An antibody Fv against a cupin domain-containing protein

The surface that this antibody covered on its target, a cupin domain-containing protein from Gammaproteobacteria, was built from several loops and the adjoining strands. It mixed arginines and acidic side chains with a tryptophan and a number of aliphatic residues.

Target sequence: MCSPPSRDLPAATSPHRETLLRSGCAWNGSLYLGYPLGQPQLTVQRLSLAAHERLDWQVHPMPSALYVLKGELRLETRDGAQSTRVLEGEAAGCLMNIIHRLIAGAEPVEALLFHAGVEGMPVGLGERGEMPDA

Starting Fv: VH: EVQLVESGGGLVQPGGSLRLSCAASGFTSRLYIMNWVRQAPGKGLEWVGQIITILTGITTHYAESVKGRFTISRDDSKNSLYLQMNSLKTEDTAVYYCARESVTKMEIDYWGQGTTVTVSS VL: DIVMTQTPLSLSVTPGQPASISCKSSQSLVYSDGKMYVNWVLQKPGQSPQRLIYETSNRASGVPDRFSGSGSGTDFTLKISRVEAEDVGVYYCMQAMGKITFGQGTKLEIK

Predicted starting complex, target first:
Amino acid sequence: MCSPPSRDLPAATSPHRETLLRSGCAWNGSLYLGYPLGQPQLTVQRLSLAAHERLDWQVHPMPSALYVLKGELRLETRDGAQSTRVLEGEAAGCLMNIIHRLIAGAEPVEALLFHAGVEGMPVGLGERGEMPDA
Amino acid sequence: EVQLVESGGGLVQPGGSLRLSCAASGFTSRLYIMNWVRQAPGKGLEWVGQIITILTGITTHYAESVKGRFTISRDDSKNSLYLQMNSLKTEDTAVYYCARESVTKMEIDYWGQGTTVTVSS
Amino acid sequence: DIVMTQTPLSLSVTPGQPASISCKSSQSLVYSDGKMYVNWVLQKPGQSPQRLIYETSNRASGVPDRFSGSGSGTDFTLKISRVEAEDVGVYYCMQAMGKITFGQGTKLEIK
Repeated sequence: MCSPPSRDLPAATSPHRETLLRSGCAWNGSLYLGYPLGQPQLTVQRLSLAAHERLDWQVHPMPSALYVLKGELRLETRDGAQSTRVLEGEAAGCLMNIIHRLIAGAEPVEALLFHAGVEGMPVGLGERGEMPDA
Repeated sequence: EVQLVESGGGLVQPGGSLRLSCAASGFTSRLYIMNWVRQAPGKGLEWVGQIITILTGITTHYAESVKGRFTISRDDSKNSLYLQMNSLKTEDTAVYYCARESVTKMEIDYWGQGTTVTVSS
Repeated sequence: DIVMTQTPLSLSVTPGQPASISCKSSQSLVYSDGKMYVNWVLQKPGQSPQRLIYETSNRASGVPDRFSGSGSGTDFTLKISRVEAEDVGVYYCMQAMGKITFGQGTKLEIK
């Protein structure tokens, strides 16, 4: 004989993971040289740019990644030979030891930057304000 | 104050080797892009090469005229930059300058006094 | 490599008169946002080079306002509105978009 219907139970939700980036290379195909030696110090930054605004020329001395929350970023090398776009919802491997800059597209950009660095190492080189304490 | 002081120049025969040094003070050189630039007697400035960082590995670039013969290195404990010159030719005769690069302005913002290398029989 | 070609290679100027130096690049130096980063370097007799103009038109600290830089695309110019005796030396244009390259130099002398 049929039993009464079971009680309402919440729908089971499985964990969902989506790999957005898995690479030993930066977006331009350049190979990461390795993680810096020393006490690990991870840095996560939130980058906010107005439309067409730029984050000036920089060099990361460690493996880094970015993820675009809103808008679109253009990444370009100093020699002008290589560029890419990172769209909303995409991740990219940042350049290591290669001079580059980031430029927002026609809409404002929100992005996360991640740097796999070490204590005492700035995430960007070349700016006076980015030098470690003397 | 920022200072760059080159040393190690001298007279050497063709095919010989020489190591130049650049002592930096007033800044931490490993945090900057550093360049070597040379000037042959009576001639203009010629870029020789650069070193970008040494924190996890060395990224260097060279002019074609010196590639395979010259090597740029740095010693962070001495805040110093080096240019190892092998298989020297008479056309390598020049004053060699150490130069600091500003990444955001894309310029050389400081120059050393230079050291003279003479390659002759 | 990007070739920087200066003209003239030698310039003799009466004190107080203007001078103009041209620099042409073998390819455009304009980035996607319209910025250009051409530099001018001065080497006075017996001295190391010193910076003069950066980012095409910005004077370095301590450079007199009689010096001005301009340009677009592949054509760049350094102007001195009134040449003084202290301006003698060799002027180089320079780019760092690719491997750093310099123009051949322009020797400025007083007539």

All structures and binding outcomes described here were computed, and none was measured. Antibody residues are marked heavy or light, and all others belong to the target. Numbering is sequential along each chain and follows no antibody scheme.

1. The first step combined heavy I33N with light A96W. Heavy Ile33 had rested against target Ile99, and the backbone of light Ala96 had hydrogen-bonded to target Arg78. The variant was predicted to bind worse, and the starting design remained the running best. No reliable pose emerged, so lost nonpolar contact and crowding by tryptophan were only possible explanations.

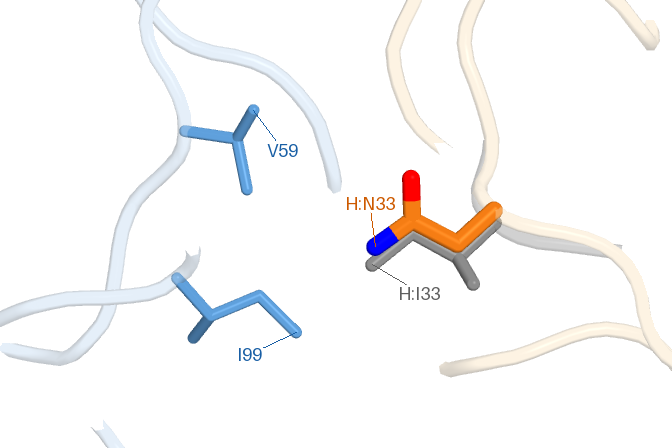
Heavy I33N is overlaid on the earlier pose near target Val59 and Ile99, with the old side chain gray, the new one orange and target residues blue. Throughout, dashed lines are the polar contacts of just the one model drawn; some don't hold up in repeat predictions, and the text doesn't count them.

2. Heavy I58V was paired with light M97R. Heavy Ile58 had no lasting contact, while light Met97 lay against target Asp79 and shared a backbone hydrogen bond with it. Predicted to strengthen binding, the pair was carried forward. Light Arg97 kept those contacts and added a side-chain bond to the Asp79 backbone; heavy Val58 stayed uninvolved. A cationic donor plausibly suited this acidic loop, although neither replacement was tested alone.

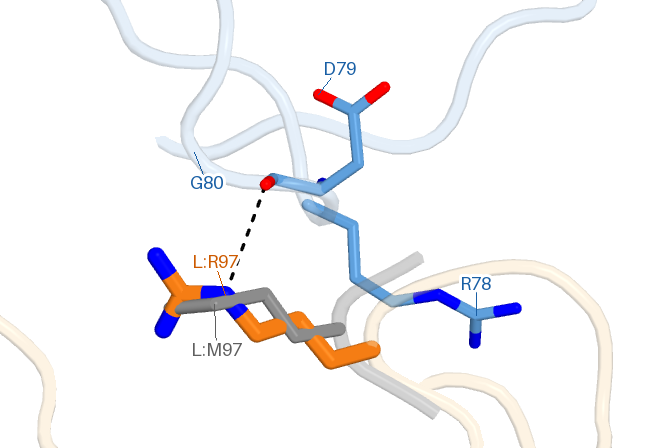
Light M97R is shown with target Arg78, Asp79 and Gly80.

3. Heavy Y32I/G57V replaced a tyrosine that leaned on target Gly126 and a glycine with no steady partner. This was predicted to boost binding greatly, giving a new running best. Heavy Ile32 made no steady contact and heavy Val57 only grazed target Asn97, but the pose shifted. Heavy Ile54 now met target Val59 and Asn97, and heavy Leu55 reached Leu125, while heavy Leu31 left Met121 and Pro122. The benefit may have come indirectly, from reseating the heavy-chain loops.

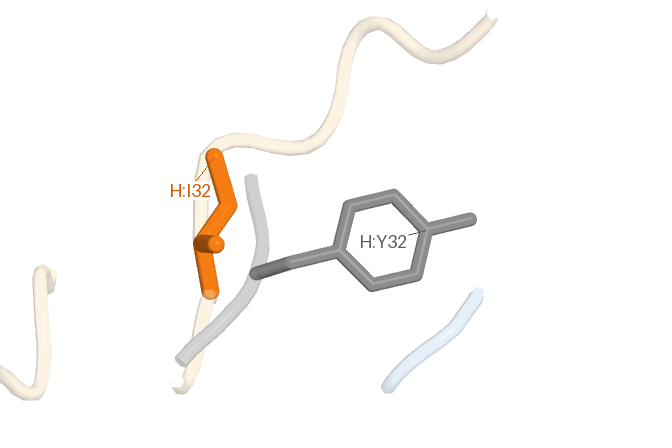
Heavy Y32I is shown with the old binder laid onto the new pose.

4. Next came heavy R30L/S102P/V103A. Heavy Arg30 had touched target Leu125, heavy Ser102 had hydrogen-bonded to Arg78 and Glu127, and heavy Val103 had bonded to Arg78 while contacting Ile99 and Glu127. The set was predicted to weaken binding severely and was dropped. Heavy Leu30 still met Leu125, but heavy Pro102 lost the serine's bonds and heavy Ala103 kept only its backbone bond. Proline, lacking both an amide hydrogen and a hydroxyl, probably contributed, as may the shorter reach of alanine.

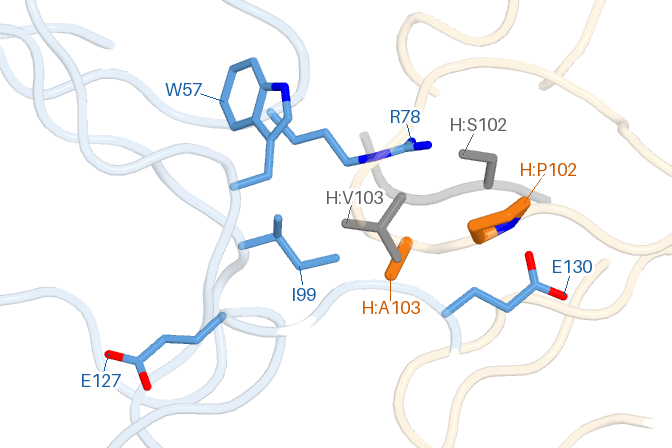
Heavy S102P/V103A is shown with target Trp57, Arg78, Ile99 and Glu127.

5. Heavy M106P was tried with light R97Y. The methionine had lain against target Trp57 and Arg78, and the arginine had bonded to the backbone of Asp79 and Gly80. The variant was predicted to bind far worse and was discarded. Its pose was too uncertain to read, though proline may have distorted the loop and tyrosine may have been a poor substitute for arginine's several donors.

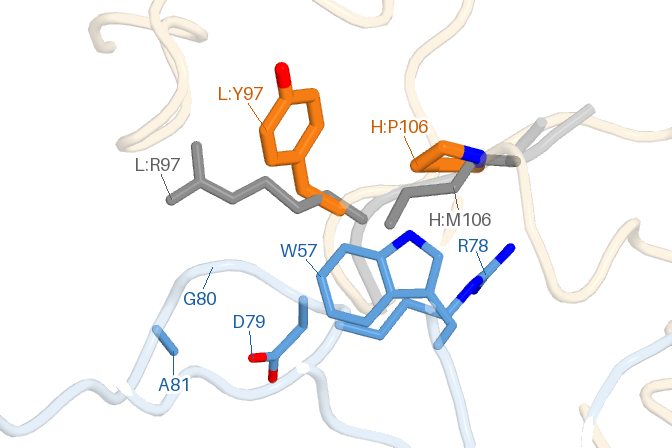
Light R97Y and heavy M106P are shown with target Trp57, Arg78, Asp79 and Gly80.

6. Heavy T53V accompanied light V30A/K35Y. Of the old residues, only light Lys35 had steadily touched the target, placing its positive charge against Arg54. The replacements were predicted to stabilize the complex and entered the running best. Light Tyr35 merely brushed Arg54, and the other two made no steady contact. Nearby, light Tyr31 gained target Glu76 and light Tyr37 engaged Trp57, while heavy Ile33 left Ile99. Relief of charge repulsion was a likely reason, but it was not isolated.

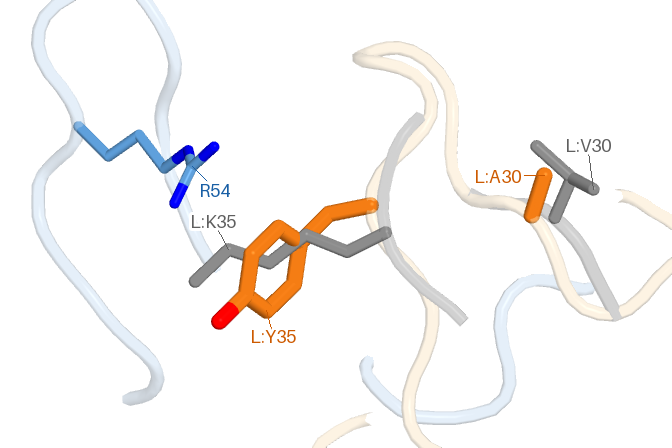
Light V30A/K35Y is shown with target Arg54.

7. Heavy L31T/M106G was joined by light G98Y. Heavy Leu31 had nestled among target Val59, Ile99, Leu125 and Gly126, heavy Met106 had covered Trp57 and Arg78, and light Gly98 had skimmed Asp79. The step was predicted to diminish binding sharply and was not kept. Heavy Thr31 retained only Leu125, heavy Gly106 scarcely reached Arg78, and light Tyr98 added no contact. The loss of nonpolar packing apparently outweighed a new salt bridge from heavy Lys105 to target Asp56.

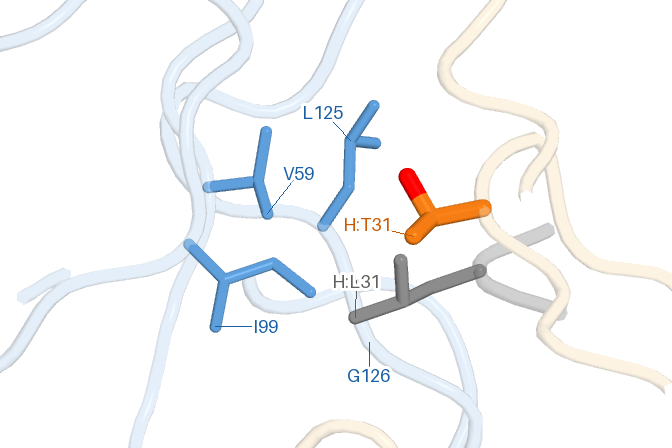
Heavy L31T is shown with target Val59, Ile99, Leu125 and Gly126.

8. Heavy S29G/E101R changed a serine at the fringe of target Gly126 and Glu127 and a glutamate that formed a salt bridge with Arg78. Predicted to destabilize the complex greatly, the pair was set aside. There was no dependable pose, but turning an ion pair into two neighboring positive charges was the likeliest cause.

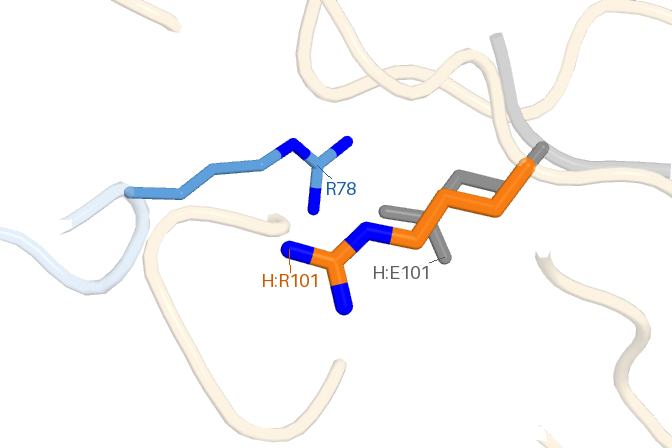
Heavy E101R is overlaid on the earlier pose beside target Arg78.

9. Heavy S29Y came with light R97D, replacing the same peripheral serine and the arginine that held the backbone of target Asp79 and Gly80. This was predicted to weaken binding, so the running best stood. Heavy Tyr29 found no steady partner, light Asp97 hardly met Asp79, and light Tyr37 lost Trp57. A carboxylate cannot donate hydrogen bonds to backbone carbonyls, and it may also have been repelled by Asp79.

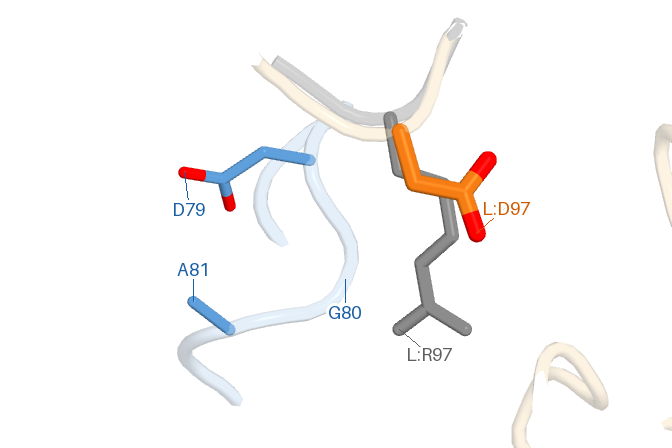
Light R97D is shown with target Asp79, Gly80 and Ala81.

10. Heavy L55Y was combined with light Y31F. The leucine had contacted target Pro61, Met121, Pro122 and Leu125; the tyrosine had lain against Trp57, Glu76, Arg78 and Gly80 and bonded to the Arg78 backbone. Predicted binding was about the same, and neither replacement was adopted. Heavy Tyr55 kept all but Leu125, while light Phe31 lost the hydrogen bond and traded Glu76 for Arg101. At light position 31, the ring seemed to matter more than its hydroxyl.

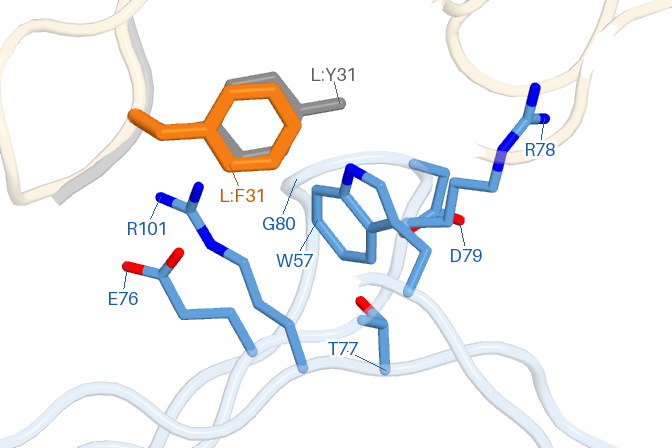
Light Y31F is shown with target Trp57, Glu76, Arg78, Gly80 and Arg101.

11. Heavy V103A and light Y31D altered the valine on target Ile99 and the ring beside Trp57 and Arg78. The variant was predicted to bind worse and was dropped. Heavy Ala103 kept its backbone bonds but lost Ile99. Light Asp31 formed salt bridges with target Arg54 and Arg101, yet sat near the like charge of Glu76, and light Asp33 lost its own bridge to Arg101. The new ion pairs apparently did not repay the lost packing.

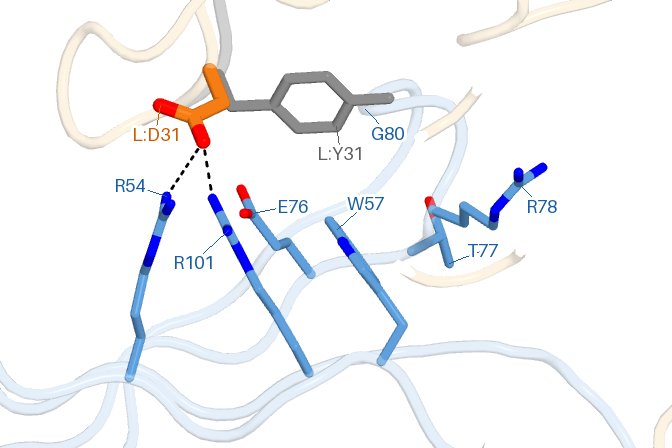
Light Y31D is shown with target Arg54, Trp57, Glu76, Arg78 and Arg101.

12. Light Y31F/D33G/Y37H changed the same ring and two neighbors. Light Asp33 had bridged target Arg54 and Arg101 and touched Ile103, and light Tyr37 had hydrogen-bonded to Trp57 and Arg101. Together they were predicted to diminish binding and were not retained. Light Phe31 kept its packing, but light Gly33 had no steady contact and light His37 only grazed Arg101. Since phenylalanine had been tolerated in step 10, the other two replacements probably bore the cost.

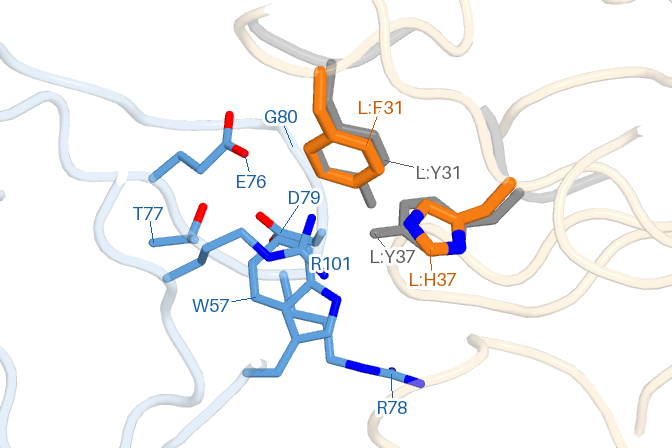
Light Y31F/Y37H is shown with target Trp57, Glu76, Arg78 and Arg101.

13. Heavy L55I/S102T was tried with light S32I. Heavy Leu55 had covered the patch around target Met121, heavy Ser102 had bonded to Arg78 and Glu127, and light Ser32 had touched Arg74 and bonded to Glu76. Binding was predicted to be essentially unchanged, and the running best stayed. Heavy Ile55 lost Pro122, and both serine replacements gave up side-chain hydrogen bonds while keeping backbone ones. Light Ile32 lay against Arg74, Glu76 and Ile103, which may have compensated.

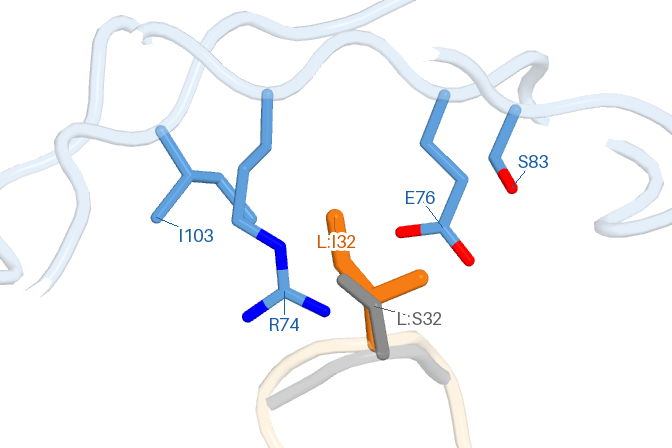
Light S32I is shown with target Arg74, Glu76, Ser83 and Ile103.

14. Heavy I54S/V103N put polar groups in place of an isoleucine on target Val59 and Asn97 and a valine on Ile99. The pair was predicted to destabilize the complex severely and was discarded. Heavy Ser54 made only glancing contacts. Heavy Asn103 still met Ile99 and added hydrogen bonds to Trp57 and Arg78, but heavy Leu31 lost Ile99. Burying polar groups strips them of water, a cost that the new bonds may have failed to cover as packing loosened.

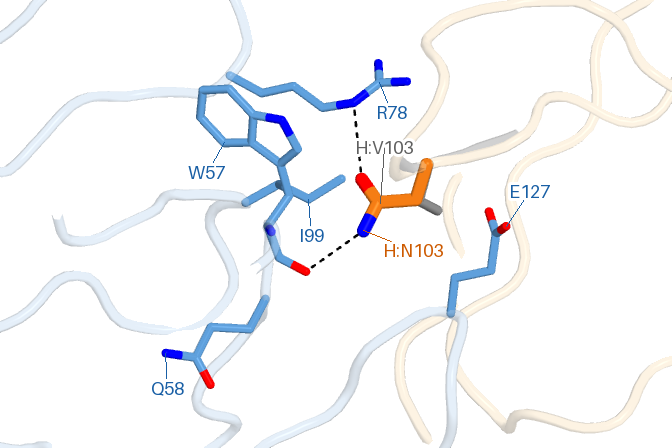
Heavy V103N is shown with target Trp57, Arg78, Ile99 and Glu127.

15. Heavy R30L/V57T accompanied light Y31F. Heavy Arg30 had brushed target Leu125, heavy Val57 had rested on Asn97, and light Tyr31 had occupied its site by Trp57 and Arg78. Little change in binding was predicted, and the set was not taken up. Heavy Leu30 settled on Leu125, heavy Thr57 kept Asn97, and light Phe31 packed as in step 10. Similar shapes at the latter two positions probably preserved the fit.

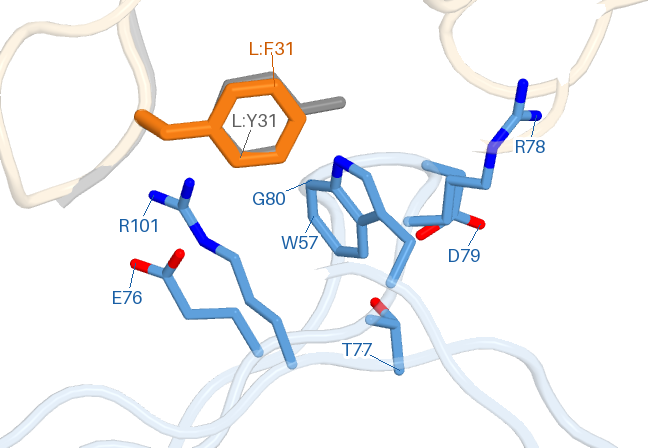
Light Y31F is shown with target Trp57, Arg78, Gly80 and Arg101.

16. Heavy V103A was paired with light A30V/Y31N. Heavy Val103 had touched target Ile99, light Ala30 had no steady partner, and light Tyr31 had spanned Trp57, Glu76, Arg78 and Gly80. This step was predicted to weaken binding and was not kept. Heavy Ala103 lost Ile99, light Val30 stayed uninvolved, light Asn31 scarcely reached Trp57, and light Tyr37 let go of Trp57 and Arg101. As in step 11, lost packing was the likely cause, with the shares of the ring and the valine unresolved.

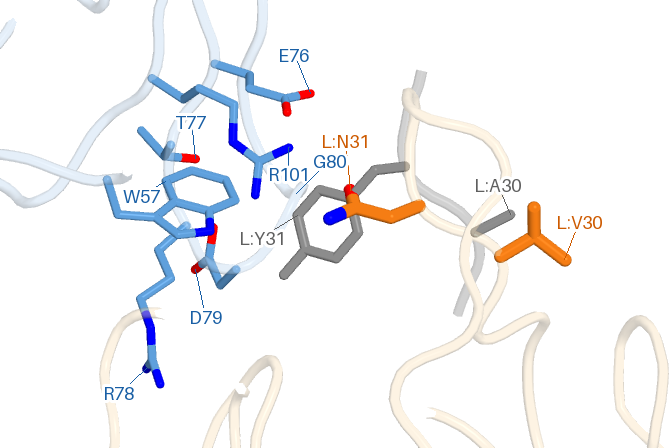
Light A30V/Y31N is shown with target Trp57, Glu76, Arg78, Gly80 and Arg101.

The best design overall came from step 6 and was predicted to bind far better than the starting Fv, with a confidently modelled interface. It carried heavy Y32I/T53V/G57V/I58V and light V30A/K35Y/M97R.

Final Fv: VH: EVQLVESGGGLVQPGGSLRLSCAASGFTSRLIIMNWVRQAPGKGLEWVGQIIVILTVVTTHYAESVKGRFTISRDDSKNSLYLQMNSLKTEDTAVYYCARESVTKMEIDYWGQGTTVTVSS VL: DIVMTQTPLSLSVTPGQPASISCKSSQSLAYSDGYMYVNWVLQKPGQSPQRLIYETSNRASGVPDRFSGSGSGTDFTLKISRVEAEDVGVYYCMQARGKITFGQGTKLEIK

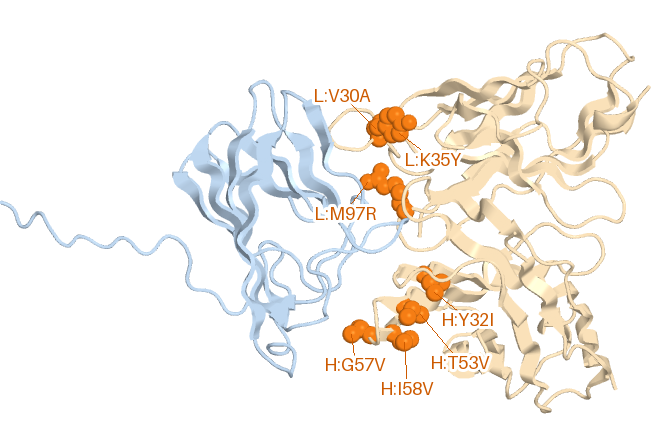
The whole final complex is shown with the target pale blue, the binder pale orange and side chains that differ from the start as orange spheres.

The predictions favored a binder that surrounded target Arg78 and Trp57 with an acid at heavy 101, backbone hydrogen bonds from heavy 102 and 103, a long nonpolar side chain at heavy 106 and an aromatic ring, tyrosine or phenylalanine, at light 31. Around this center they favored aspartate at light 33 for target Arg54 and Arg101, tyrosine at light 37 for Trp57, an uncharged residue at light 35, and arginine at light 97 for the backbone of Asp79 and Gly80.

On the nonpolar surface formed by target Val59, Pro61, Ile99, Met121 and Leu125, they favored aliphatic side chains at heavy 31, 54 and 103, while heavy 55 accepted leucine, isoleucine or tyrosine. Heavy Ile32 and Val57 together brought the largest predicted gain, apparently through the pose. Because replacements always came in groups, these preferences remained inferences. The changes to avoid appeared to be proline in the third heavy-chain binding loop, like charges facing target Arg54, Arg78 or Asp79, and small or polar replacements for well-packed side chains, even when they offered new hydrogen bonds or salt bridges.